# Fitting a nanobody to a DUF3788 domain

A surface that mixes greasy side chains with charged ones poses a chemical problem: a binder must cover the former without stranding the latter away from water or a partner. The site here, on a DUF3788 domain-containing protein from Bacteroidota, sets aromatic and aliphatic residues among lysines and a few acids.

Target sequence: MEAQMLLRDADIFPSDKILEEALGKNIHNVLLSFLEAVTNKEYGLVIEWRYYNDGKAWLGKAVYKKKTIFWLSVWEGFFKTSFFFTEKHLEAIAELDISETIKDEFAKAKTIGKLISMIFDVNKEDQLDDLLTVVRFKKSLK

Starting nanobody: QVQLVESGGGLVQAGGSLRLSCAASGSTKDFEAMGWYRQAPGKQRELVAAIDSEGEIDYADSVKGRFTLSRDNAKNTVYLQMNSLKPEDTAVYYCNVFAFFSYWGQGTQVTVSS

In silico complex, binder last:
Amino acid sequence: MEAQMLLRDADIFPSDKILEEALGKNIHNVLLSFLEAVTNKEYGLVIEWRYYNDGKAWLGKAVYKKKTIFWLSVWEGFFKTSFFFTEKHLEAIAELDISETIKDEFAKAKTIGKLISMIFDVNKEDQLDDLLTVVRFKKSLK
Amino acid sequence: QVQLVESGGGLVQAGGSLRLSCAASGSTKDFEAMGWYRQAPGKQRELVAAIDSEGEIDYADSVKGRFTLSRDNAKNTVYLQMNSLKPEDTAVYYCNVFAFFSYWGQGTQVTVSS
């Protein structure tokens, strides 16, 4: 089954209402919980939405002090967080307290230049603990 | 929203130098990596040098010590200084920016004659 990327109209900003219409109530609630957690004082991230003409979609960029932590995209049936790492991070990622499924997918990920992607397709609240662990890890990198 | 303008290619004799530049319009704080790839006739496109968002630079083994990537943050521009050029460096050089989507320049020909 092939998922479709959403938020593809440059004239329609991804307001909270638009996000709920795209994701449905349940997944939108998961997104709200995630965004509340990462934008609080402890995490301190800011979400910057922008339309990218070359990909014809709105993307959210989660930023901490000018450092990109993850990219947020909206798809049919889930929202996606995309983290980018390099080979120097492999050993530390292997030691993270996150599911082996995520680690296995990361180990097999296709590189983009020297970048290695770590992807979460999120549609359930029980995925958030792992996701937040990776957010904290990425924030800690220099 | 990211547009790449490349310059600096050309014909040079072995042992010579060239400096490539790539100016990105839009915000460079949107990129995860920026740099240069090259493709010689009959070969696959290969990474030459890239800088990531942490400022760490990676070079292909074949160019280490001869090529230097640098970045001017104020101008959203990366430069590739190519010294001690060899005929095997002959290729089309492409600027690349990765920011969730991958963006490529038009390519600039570098030809190194013996």
């Amino acid at each position: 089954m092939e998922a479709q990327m959403l938020l593809r109209d440059a004239d329609i900003f991804p307001s909270d209402k638009i996000l709920e219409e795209a994701l449905g109530k349940n997944i939108h609630n998961v997104l709200l919980s995630f965004l509340e957690a990462v934008t609080n004082k402890e995490y301190g991230l800011v979400i910057e939405w922008r339309y990218y003409n070359d990909g014809k979609a709105w993307l959210g960029k989660a930023v901490y002090k000018k450092k990109t932590i993850f990219w947020l995209s909206v798809w049919e049936g889930f929202f996606k967080t995309s983290f980018f790492f390099t080979e120097k991070h492999l050993e530390a990622i292997a030691e993270l307290d996150i599911s082996e499924t995520i680690k296995d997918e990361f180990a097999k990920a296709k590189t983009i230049g020297k970048l290695i992607s770590m992807i979460f397709d999120v549609n359930k609240e029980d995925q958030l603990d792992d996701l937040l662990t990776v957010v904290r890890f990425k924030k800690s990198l220099k | 929203q990211v547009q790449l303008v490349e310059s600096g290619g050309g014909l040079v004799q072995a042992g010579g130098s060239l400096r490539l530049s790539c100016a990105a319009s839009g915000s460079t704080k949107d990129f995860e990596a920026m740099g240069w790839y090259r493709q010689a006739p009959g070969k696959q496109r290969e990474l030459v040098a890239a800088i990531d968002s942490e400022g760490e630079i990676d070079y292909a083994d074949s160019v280490k010590g001869r090529f230097t990537l640098s970045r001017d943050n104020a101008k959203n521009t990366v430069y590739l200084q190519m010294n001690s050029l060899k005929p095997e460096d002959t290729a089309v050089y492409y600027c690349n920016v990765f920011a969730f989507f991958s963006y490529w320049g038009q390519g600039t020909q570098v030809t190194v004659s013996s």

All structures and binding effects described here are inferred by computation, not observed. Numbering is sequential along each chain, not by an antibody scheme. Each variant is built on, and compared with, the best design so far, called the incumbent. Changed residues belong to the binder; their contact partners belong to the target.

## The aromatic face and its borders

The first variant changes serine 27 to lysine and phenylalanine 101 to leucine. Ser27, in CDR1, grazes the target's Arg50, while Phe101, in CDR3, rests on Tyr52, Gly55 and Leu59. The pair is predicted to compromise affinity. No reliable pose emerges, so contacts cannot explain the result.

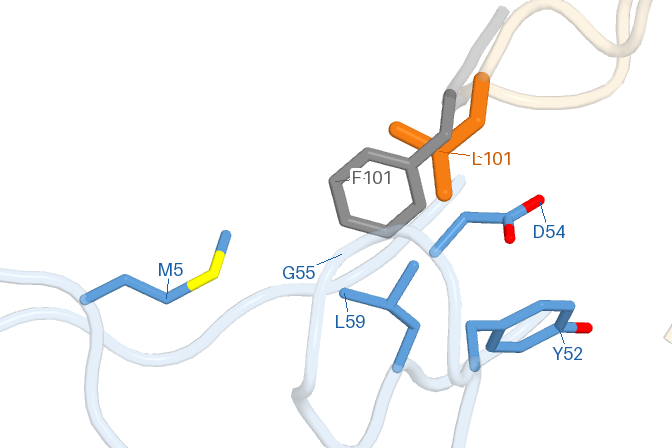
Phenylalanine 101 to leucine near Tyr52, Gly55 and Leu59, with the old side chain gray, the new one orange and target residues blue. Each close-up shows one of several predicted models, with close polar atoms joined by dashes; the description keeps to bonds found in a majority of the models.

Next come phenylalanine 98 to leucine and phenylalanine 100 to serine, both in CDR3. Phe98 lies against Phe84, Ile112 and Leu115, and Phe100 against Met5, Leu59, Trp71 and Ser82. Predicted affinity is about the same as the incumbent's, and the changes are not kept. The pose shifts: Leu98 loses Leu115, while Ser100 hydrogen-bonds to Ser82 and the binder's Val2 pairs its backbone with Tyr51. These gains may offset the smaller side chains.

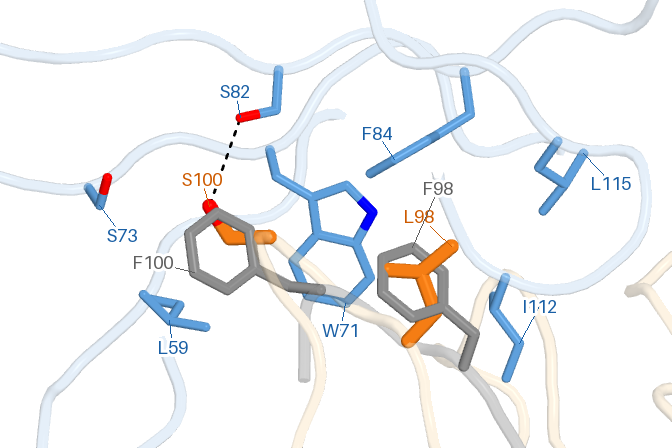
Phenylalanine 98 to leucine and phenylalanine 100 to serine, near Leu59, Trp71, Ser82, Phe84 and Ile112.

Alanine 33 to leucine and alanine 99 to aspartate enlarge a CDR1 residue touching Leu115 and a CDR3 residue touching Trp71. Together they make predicted binding stronger, and both enter the incumbent. Leu33 reaches Lys114 as well, and Asp99 forms a salt bridge with Lys61, while the binder's Asp30 loses its bridges to Lys61 and Arg50. Either the wider packing or the new charge pairing could be responsible.

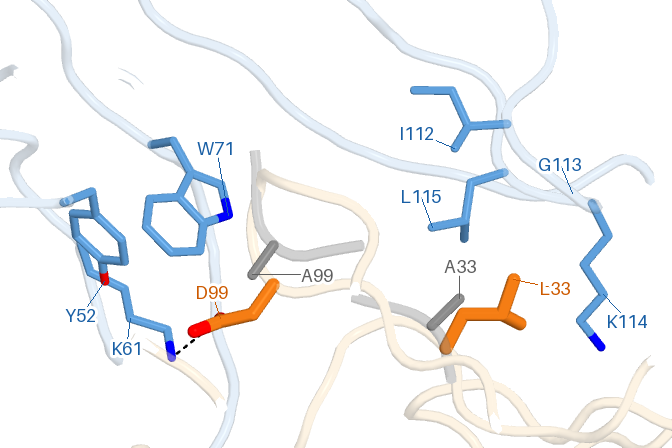
Alanine 33 to leucine and alanine 99 to aspartate, near Lys61, Trp71, Lys114 and Leu115.

Leucine 33 to tyrosine alters the side chain now lying on Lys114 and Leu115. The mutation is predicted to compromise affinity. Tyr33 keeps both neighbors, but the binder's Asp52 and Glu56 lose their bonds to Lys114. The hydroxyl-bearing ring may disturb how that lysine sits.

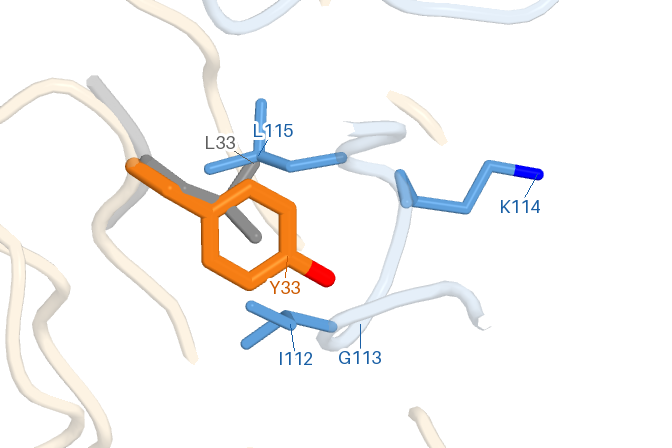
Leucine 33 to tyrosine beside Lys114 and Leu115.

## CDR1, CDR2 and the charged flanks

Lysine 29 to aspartate reverses a CDR1 charge that pairs with the target's Glu48. Compared with the incumbent's, this variant's predicted affinity is far higher, and it takes over. Asp29 bridges to Lys61 and touches Val63 and Lys66; the binder's Ser27 gains a hydrogen bond to Lys61, and its Asp30 a backbone bond to Lys66. Removing a positive charge near two lysines, and letting the loop settle, probably outweighs repulsion from Glu48.

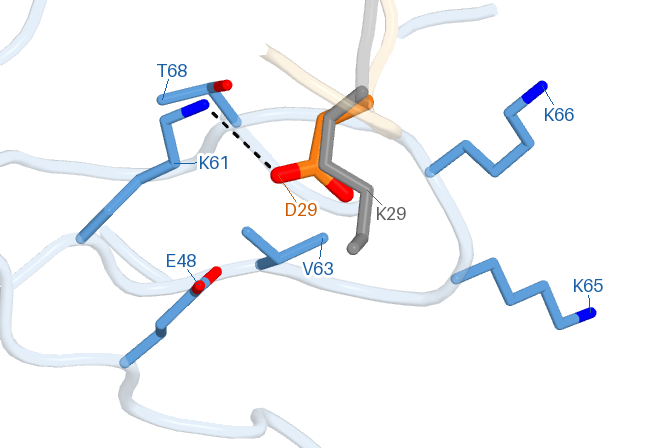
Lysine 29 to aspartate among Glu48, Lys61, Val63 and Lys66.

Serine 27 to proline is paired with aspartate 52 to asparagine. Ser27 bonds to Lys61, and Asp52, in CDR2, bridges to Lys88 and Lys114. The changes make predicted binding much weaker. Pro27 meets Arg50 instead, and neutral Asn52 only brushes Thr86. Lost polar links on both flanks are a likely cause.

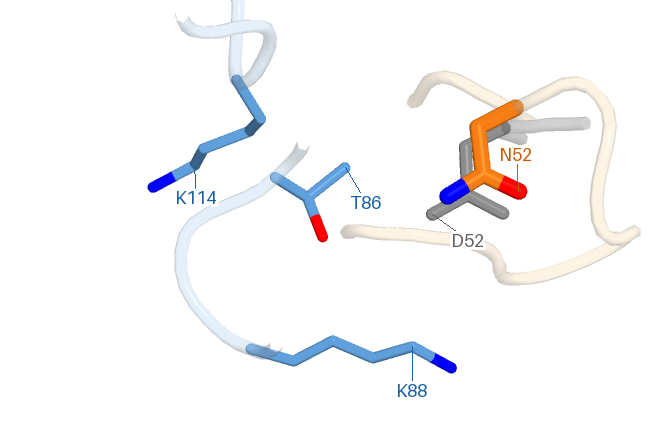
Aspartate 52 to asparagine near Thr86, Lys88 and Lys114.

Within CDR2, glutamate 56 to aspartate accompanies aspartate 58 to tyrosine. Glu56 touches Lys88 and makes a backbone hydrogen bond with Lys114, to which Asp58 forms a salt bridge. The double mutation is predicted to boost affinity and becomes the incumbent. Asp56 bridges to Lys88, while Tyr58 lies on Lys114 and Thr86, hydrogen-bonding to the latter. Lys114 loses its bridges but gains the binder's framework Leu47 as a neighbor, so covering its hydrocarbon stem may be useful, though neither change is tested alone.

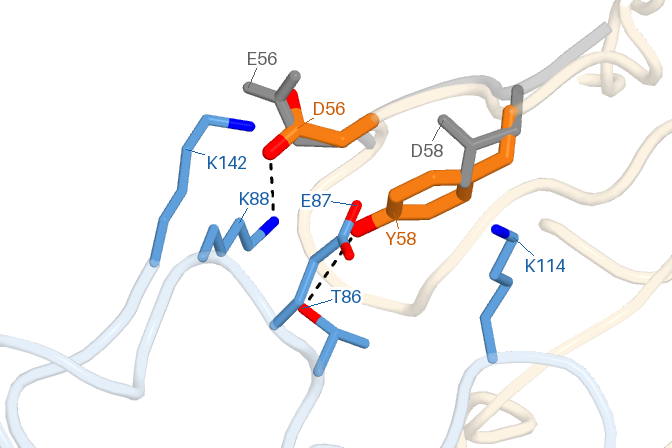
Glutamate 56 to aspartate and aspartate 58 to tyrosine, near Thr86, Lys88 and Lys114.

Glutamate 32 to arginine replaces a CDR1 acid that touches Thr68 and Phe84, hydrogen-bonds to Trp71 and bridges to Lys138. The variant's predicted affinity is far below the incumbent's. Arg32 bonds to Thr68 but loses Trp71 and Lys138, and the binder's Ser27 and Asp29 release Lys61. A cation seems poorly suited to these positive surroundings.

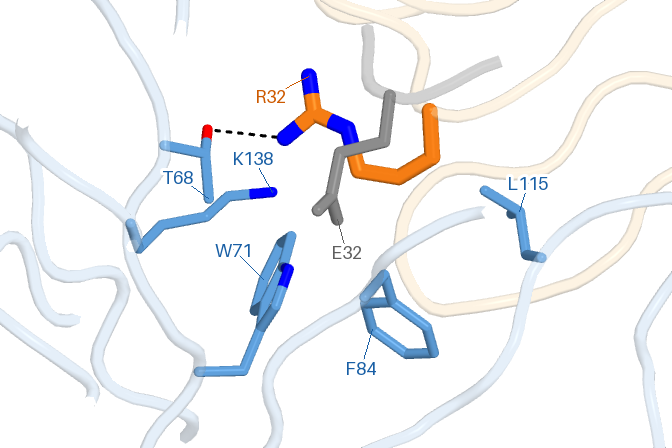
Glutamate 32 to arginine among Thr68, Trp71, Phe84 and Lys138.

Aspartate 29 to serine and leucine 33 to phenylalanine alter a bridge to Lys61 and the packing along Gly113, Lys114 and Leu115. They leave predicted binding about the same and are not adopted. Ser29 hydrogen-bonds to Lys61 and Thr68 without repelling Glu48, and Phe33 keeps leucine's neighbors. Unless the effects cancel, position 29 need not be charged, and position 33 can accept a nonpolar ring.

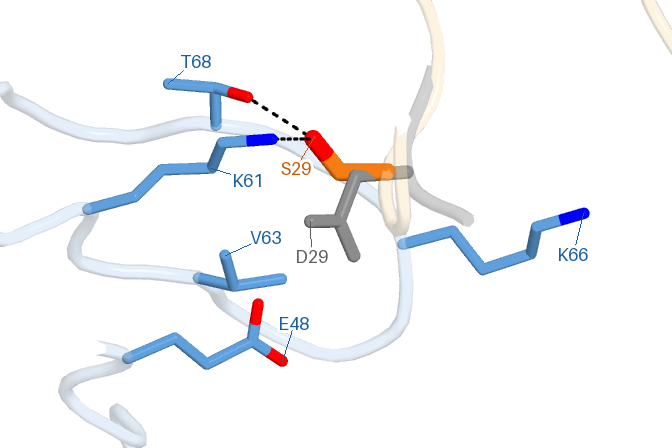
Aspartate 29 to serine near Glu48, Lys61, Val63 and Thr68.

## The three loops across the site

Aspartate 29 to leucine comes with phenylalanine 100 to tyrosine. Asp29 pairs with Lys61, and Phe100 now covers Leu59, Trp71 and Phe84. The combination is predicted to compromise affinity. Tyr100 keeps those neighbors, whereas Leu29 finds no lasting partner and adjacent CDR1 hydrogen bonds disappear. This points to position 29, although burying the new hydroxyl could also cost something.

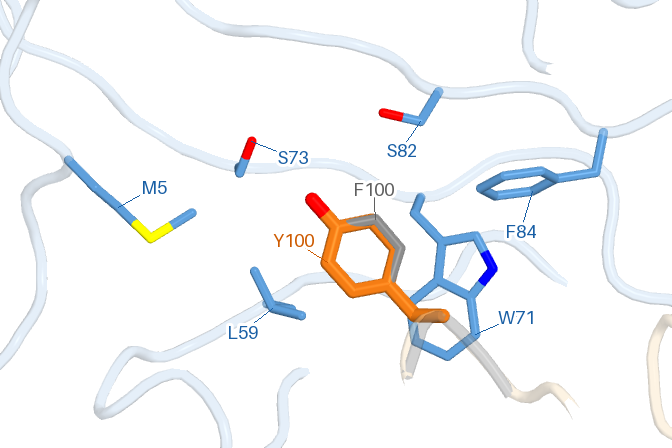
Phenylalanine 100 to tyrosine near Leu59, Trp71 and Phe84.

Tyrosine 58 to glutamine and phenylalanine 98 to tyrosine change one ring lying on Thr86 and Lys114, and another on Phe84, Ile112 and Leu115. Predicted affinity is much lower than the incumbent's. Gln58 scarcely reaches Lys114, and the binder's Glu32 loses its bond to Trp71. Tyr98 keeps its contacts but brings a polar group to a greasy patch, so both changes may contribute.

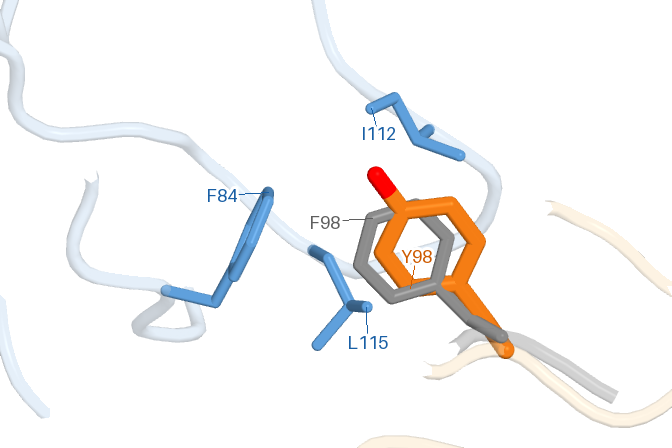
Phenylalanine 98 to tyrosine against Phe84, Ile112 and Leu115.

Serine 27 to proline, now alone, removes the hydroxyl that bonds to Lys61. It makes predicted binding weaker. Pro27 again meets Arg50, and the binder's Asp29 loses its bridge to Lys61 despite new bonds from Thr28 and Asp30. Proline probably reshapes the loop. The larger loss in the earlier pairing hints that Asn52 also hurt, although the incumbent differed then.

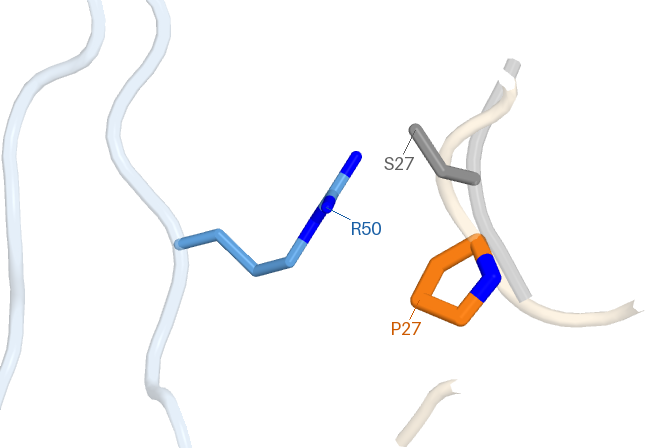
Serine 27 to proline near Arg50, with the old binder laid onto the new pose.

Tyrosine 58 to phenylalanine deletes the hydroxyl from the ring that meets Thr86 and Lys114. The mutation is predicted to spare affinity, and the incumbent stays. Phe58 loses Thr86 but still covers Lys114, suggesting that the ring matters more than the hydrogen bond.

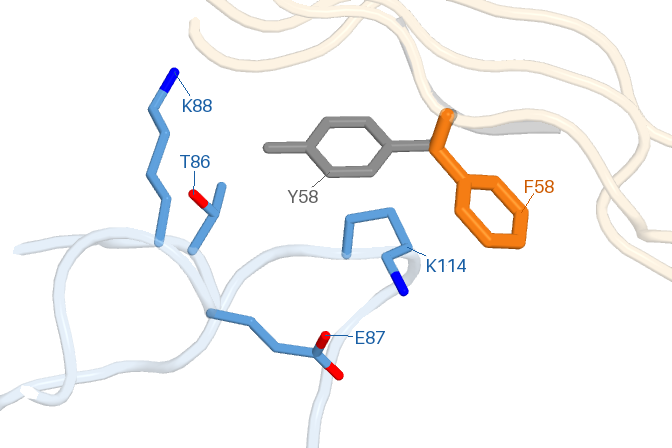
Tyrosine 58 to phenylalanine beside Thr86 and Lys114.

Leucine 33 to alanine and glutamate 54 to aspartate shorten two side chains. Leu33 spans Gly113 to Leu115; Glu54, in CDR2, bridges to Lys88 and hydrogen-bonds to His89 and the Lys142 backbone. The variant's predicted affinity falls far below the incumbent's. Ala33 retains only Leu115, and Asp54 loses both hydrogen bonds, though it bridges to Lys67 and Lys88. Reach plausibly matters at one or both positions.

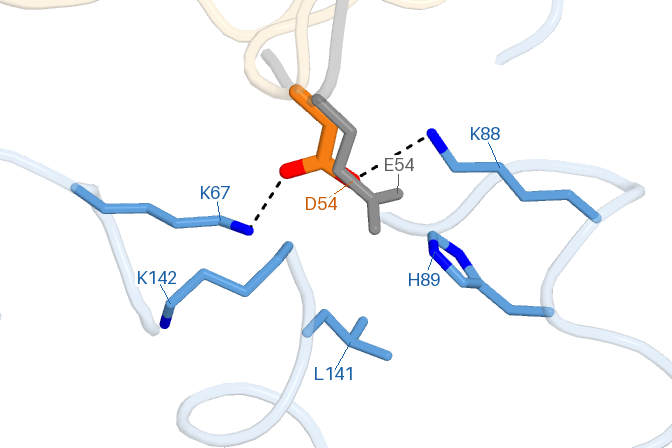
Glutamate 54 to aspartate among Lys67, Lys88, His89 and Lys142.

Phenylalanine 98 to tyrosine returns with phenylalanine 101 to methionine. Phe98 sits on Phe84, Ile112 and Leu115, and Phe101 on Tyr52, Asp54, Gly55 and Leu59. The pair makes predicted binding weaker. Tyr98 holds its place, but Met101 touches only the target's Asp54. A flexible chain may cover this surface less well than a flat ring, though Tyr98 could share the blame.

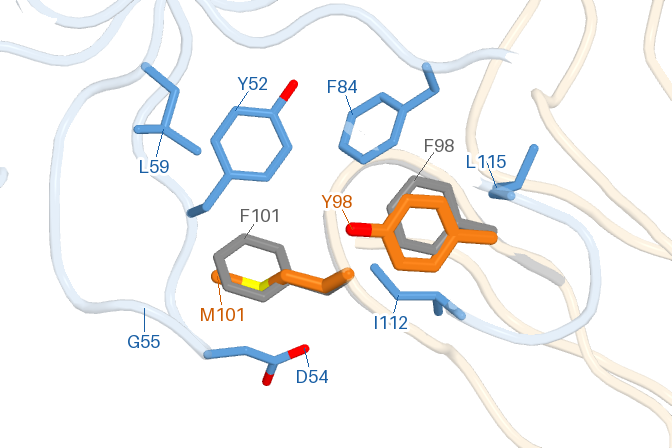
Phenylalanine 98 to tyrosine and phenylalanine 101 to methionine, near Tyr52, Asp54, Leu59, Phe84 and Ile112.

Threonine 28 to isoleucine changes a CDR1 residue that only skims Lys66. The mutation is predicted to compromise affinity. Ile28 makes no stable contact, and the binder's Ser27 and Asp29 both lose Lys61. The effect is probably indirect, through loop shape.

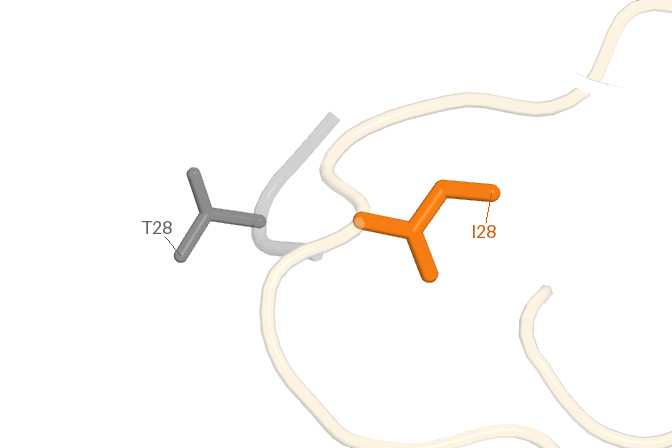
Threonine 28 to isoleucine, with the old binder laid onto the new pose and no target residue close enough to draw.

Aspartate 99 to tyrosine joins phenylalanine 101 to glutamine. Asp99 bridges to Lys61 beside Trp71, while Phe101 covers the patch around Tyr52 and Leu59. Predicted affinity is far lower than the incumbent's. Tyr99 touches Tyr52 and Trp71 but offers Lys61 only a hydrogen bond, and Gln101 hardly meets the target. Losing both a charge pair and nonpolar cover is the likely cause.

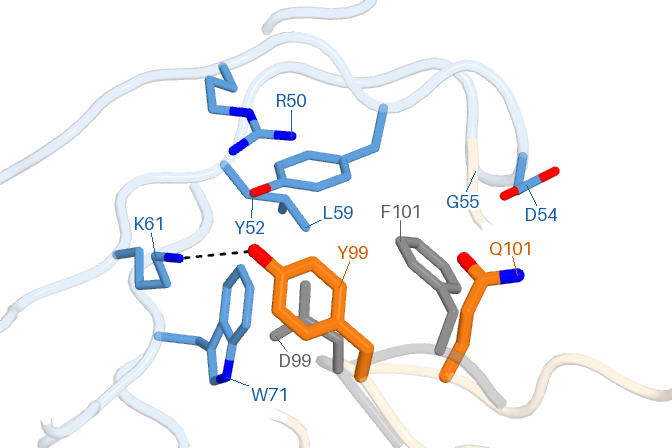
Aspartate 99 to tyrosine and phenylalanine 101 to glutamine, near Tyr52, Leu59, Lys61 and Trp71.

## The assembled interface

The best design carries five changes: lysine 29 to aspartate, alanine 33 to leucine, glutamate 56 to aspartate, aspartate 58 to tyrosine and alanine 99 to aspartate. Its interface is modelled with confidence, and it is predicted to bind far more strongly than the starting nanobody.

Final sequence: QVQLVESGGGLVQAGGSLRLSCAASGSTDDFELMGWYRQAPGKQRELVAAIDSEGDIYYADSVKGRFTLSRDNAKNTVYLQMNSLKPEDTAVYYCNVFDFFSYWGQGTQVTVSS

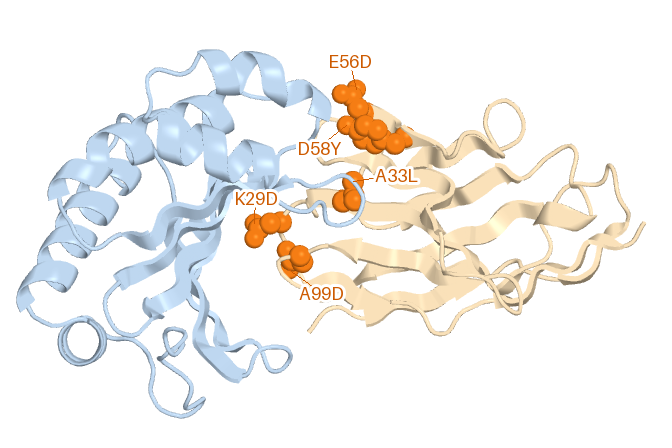
The final complex, with the target pale blue, the binder pale orange and side chains that differ from the start as orange spheres.

The predictions favor a nonpolar center flanked by acids. Binder phenylalanines 98, 100 and 101 cover the target's Phe84, Trp71 and Tyr52 and nearby aliphatic residues, although smaller side chains at 98 and 100 are tolerated together in a shifted pose. Leucine or phenylalanine at 33 and an aromatic ring at 58 suit the region around the target's Lys114.

On one flank, the target's Lys61 is served by binder Ser27, Asp99 and a small polar residue, aspartate or serine, at 29. On the other, binder acids at 52, 54 and 56 surround Lys88, while Glu32 links Trp71 and Lys138.

The predictions disfavor positive charge at binder positions 29 and 32, proline at 27, isoleucine at 28 and tyrosine at 33. Less certainly, since these changes come only in pairs, they argue against leucine at 29, tyrosine at 98, shortening Glu54, removing the charge at 52 or 99, and giving up the rings at 58 and 101.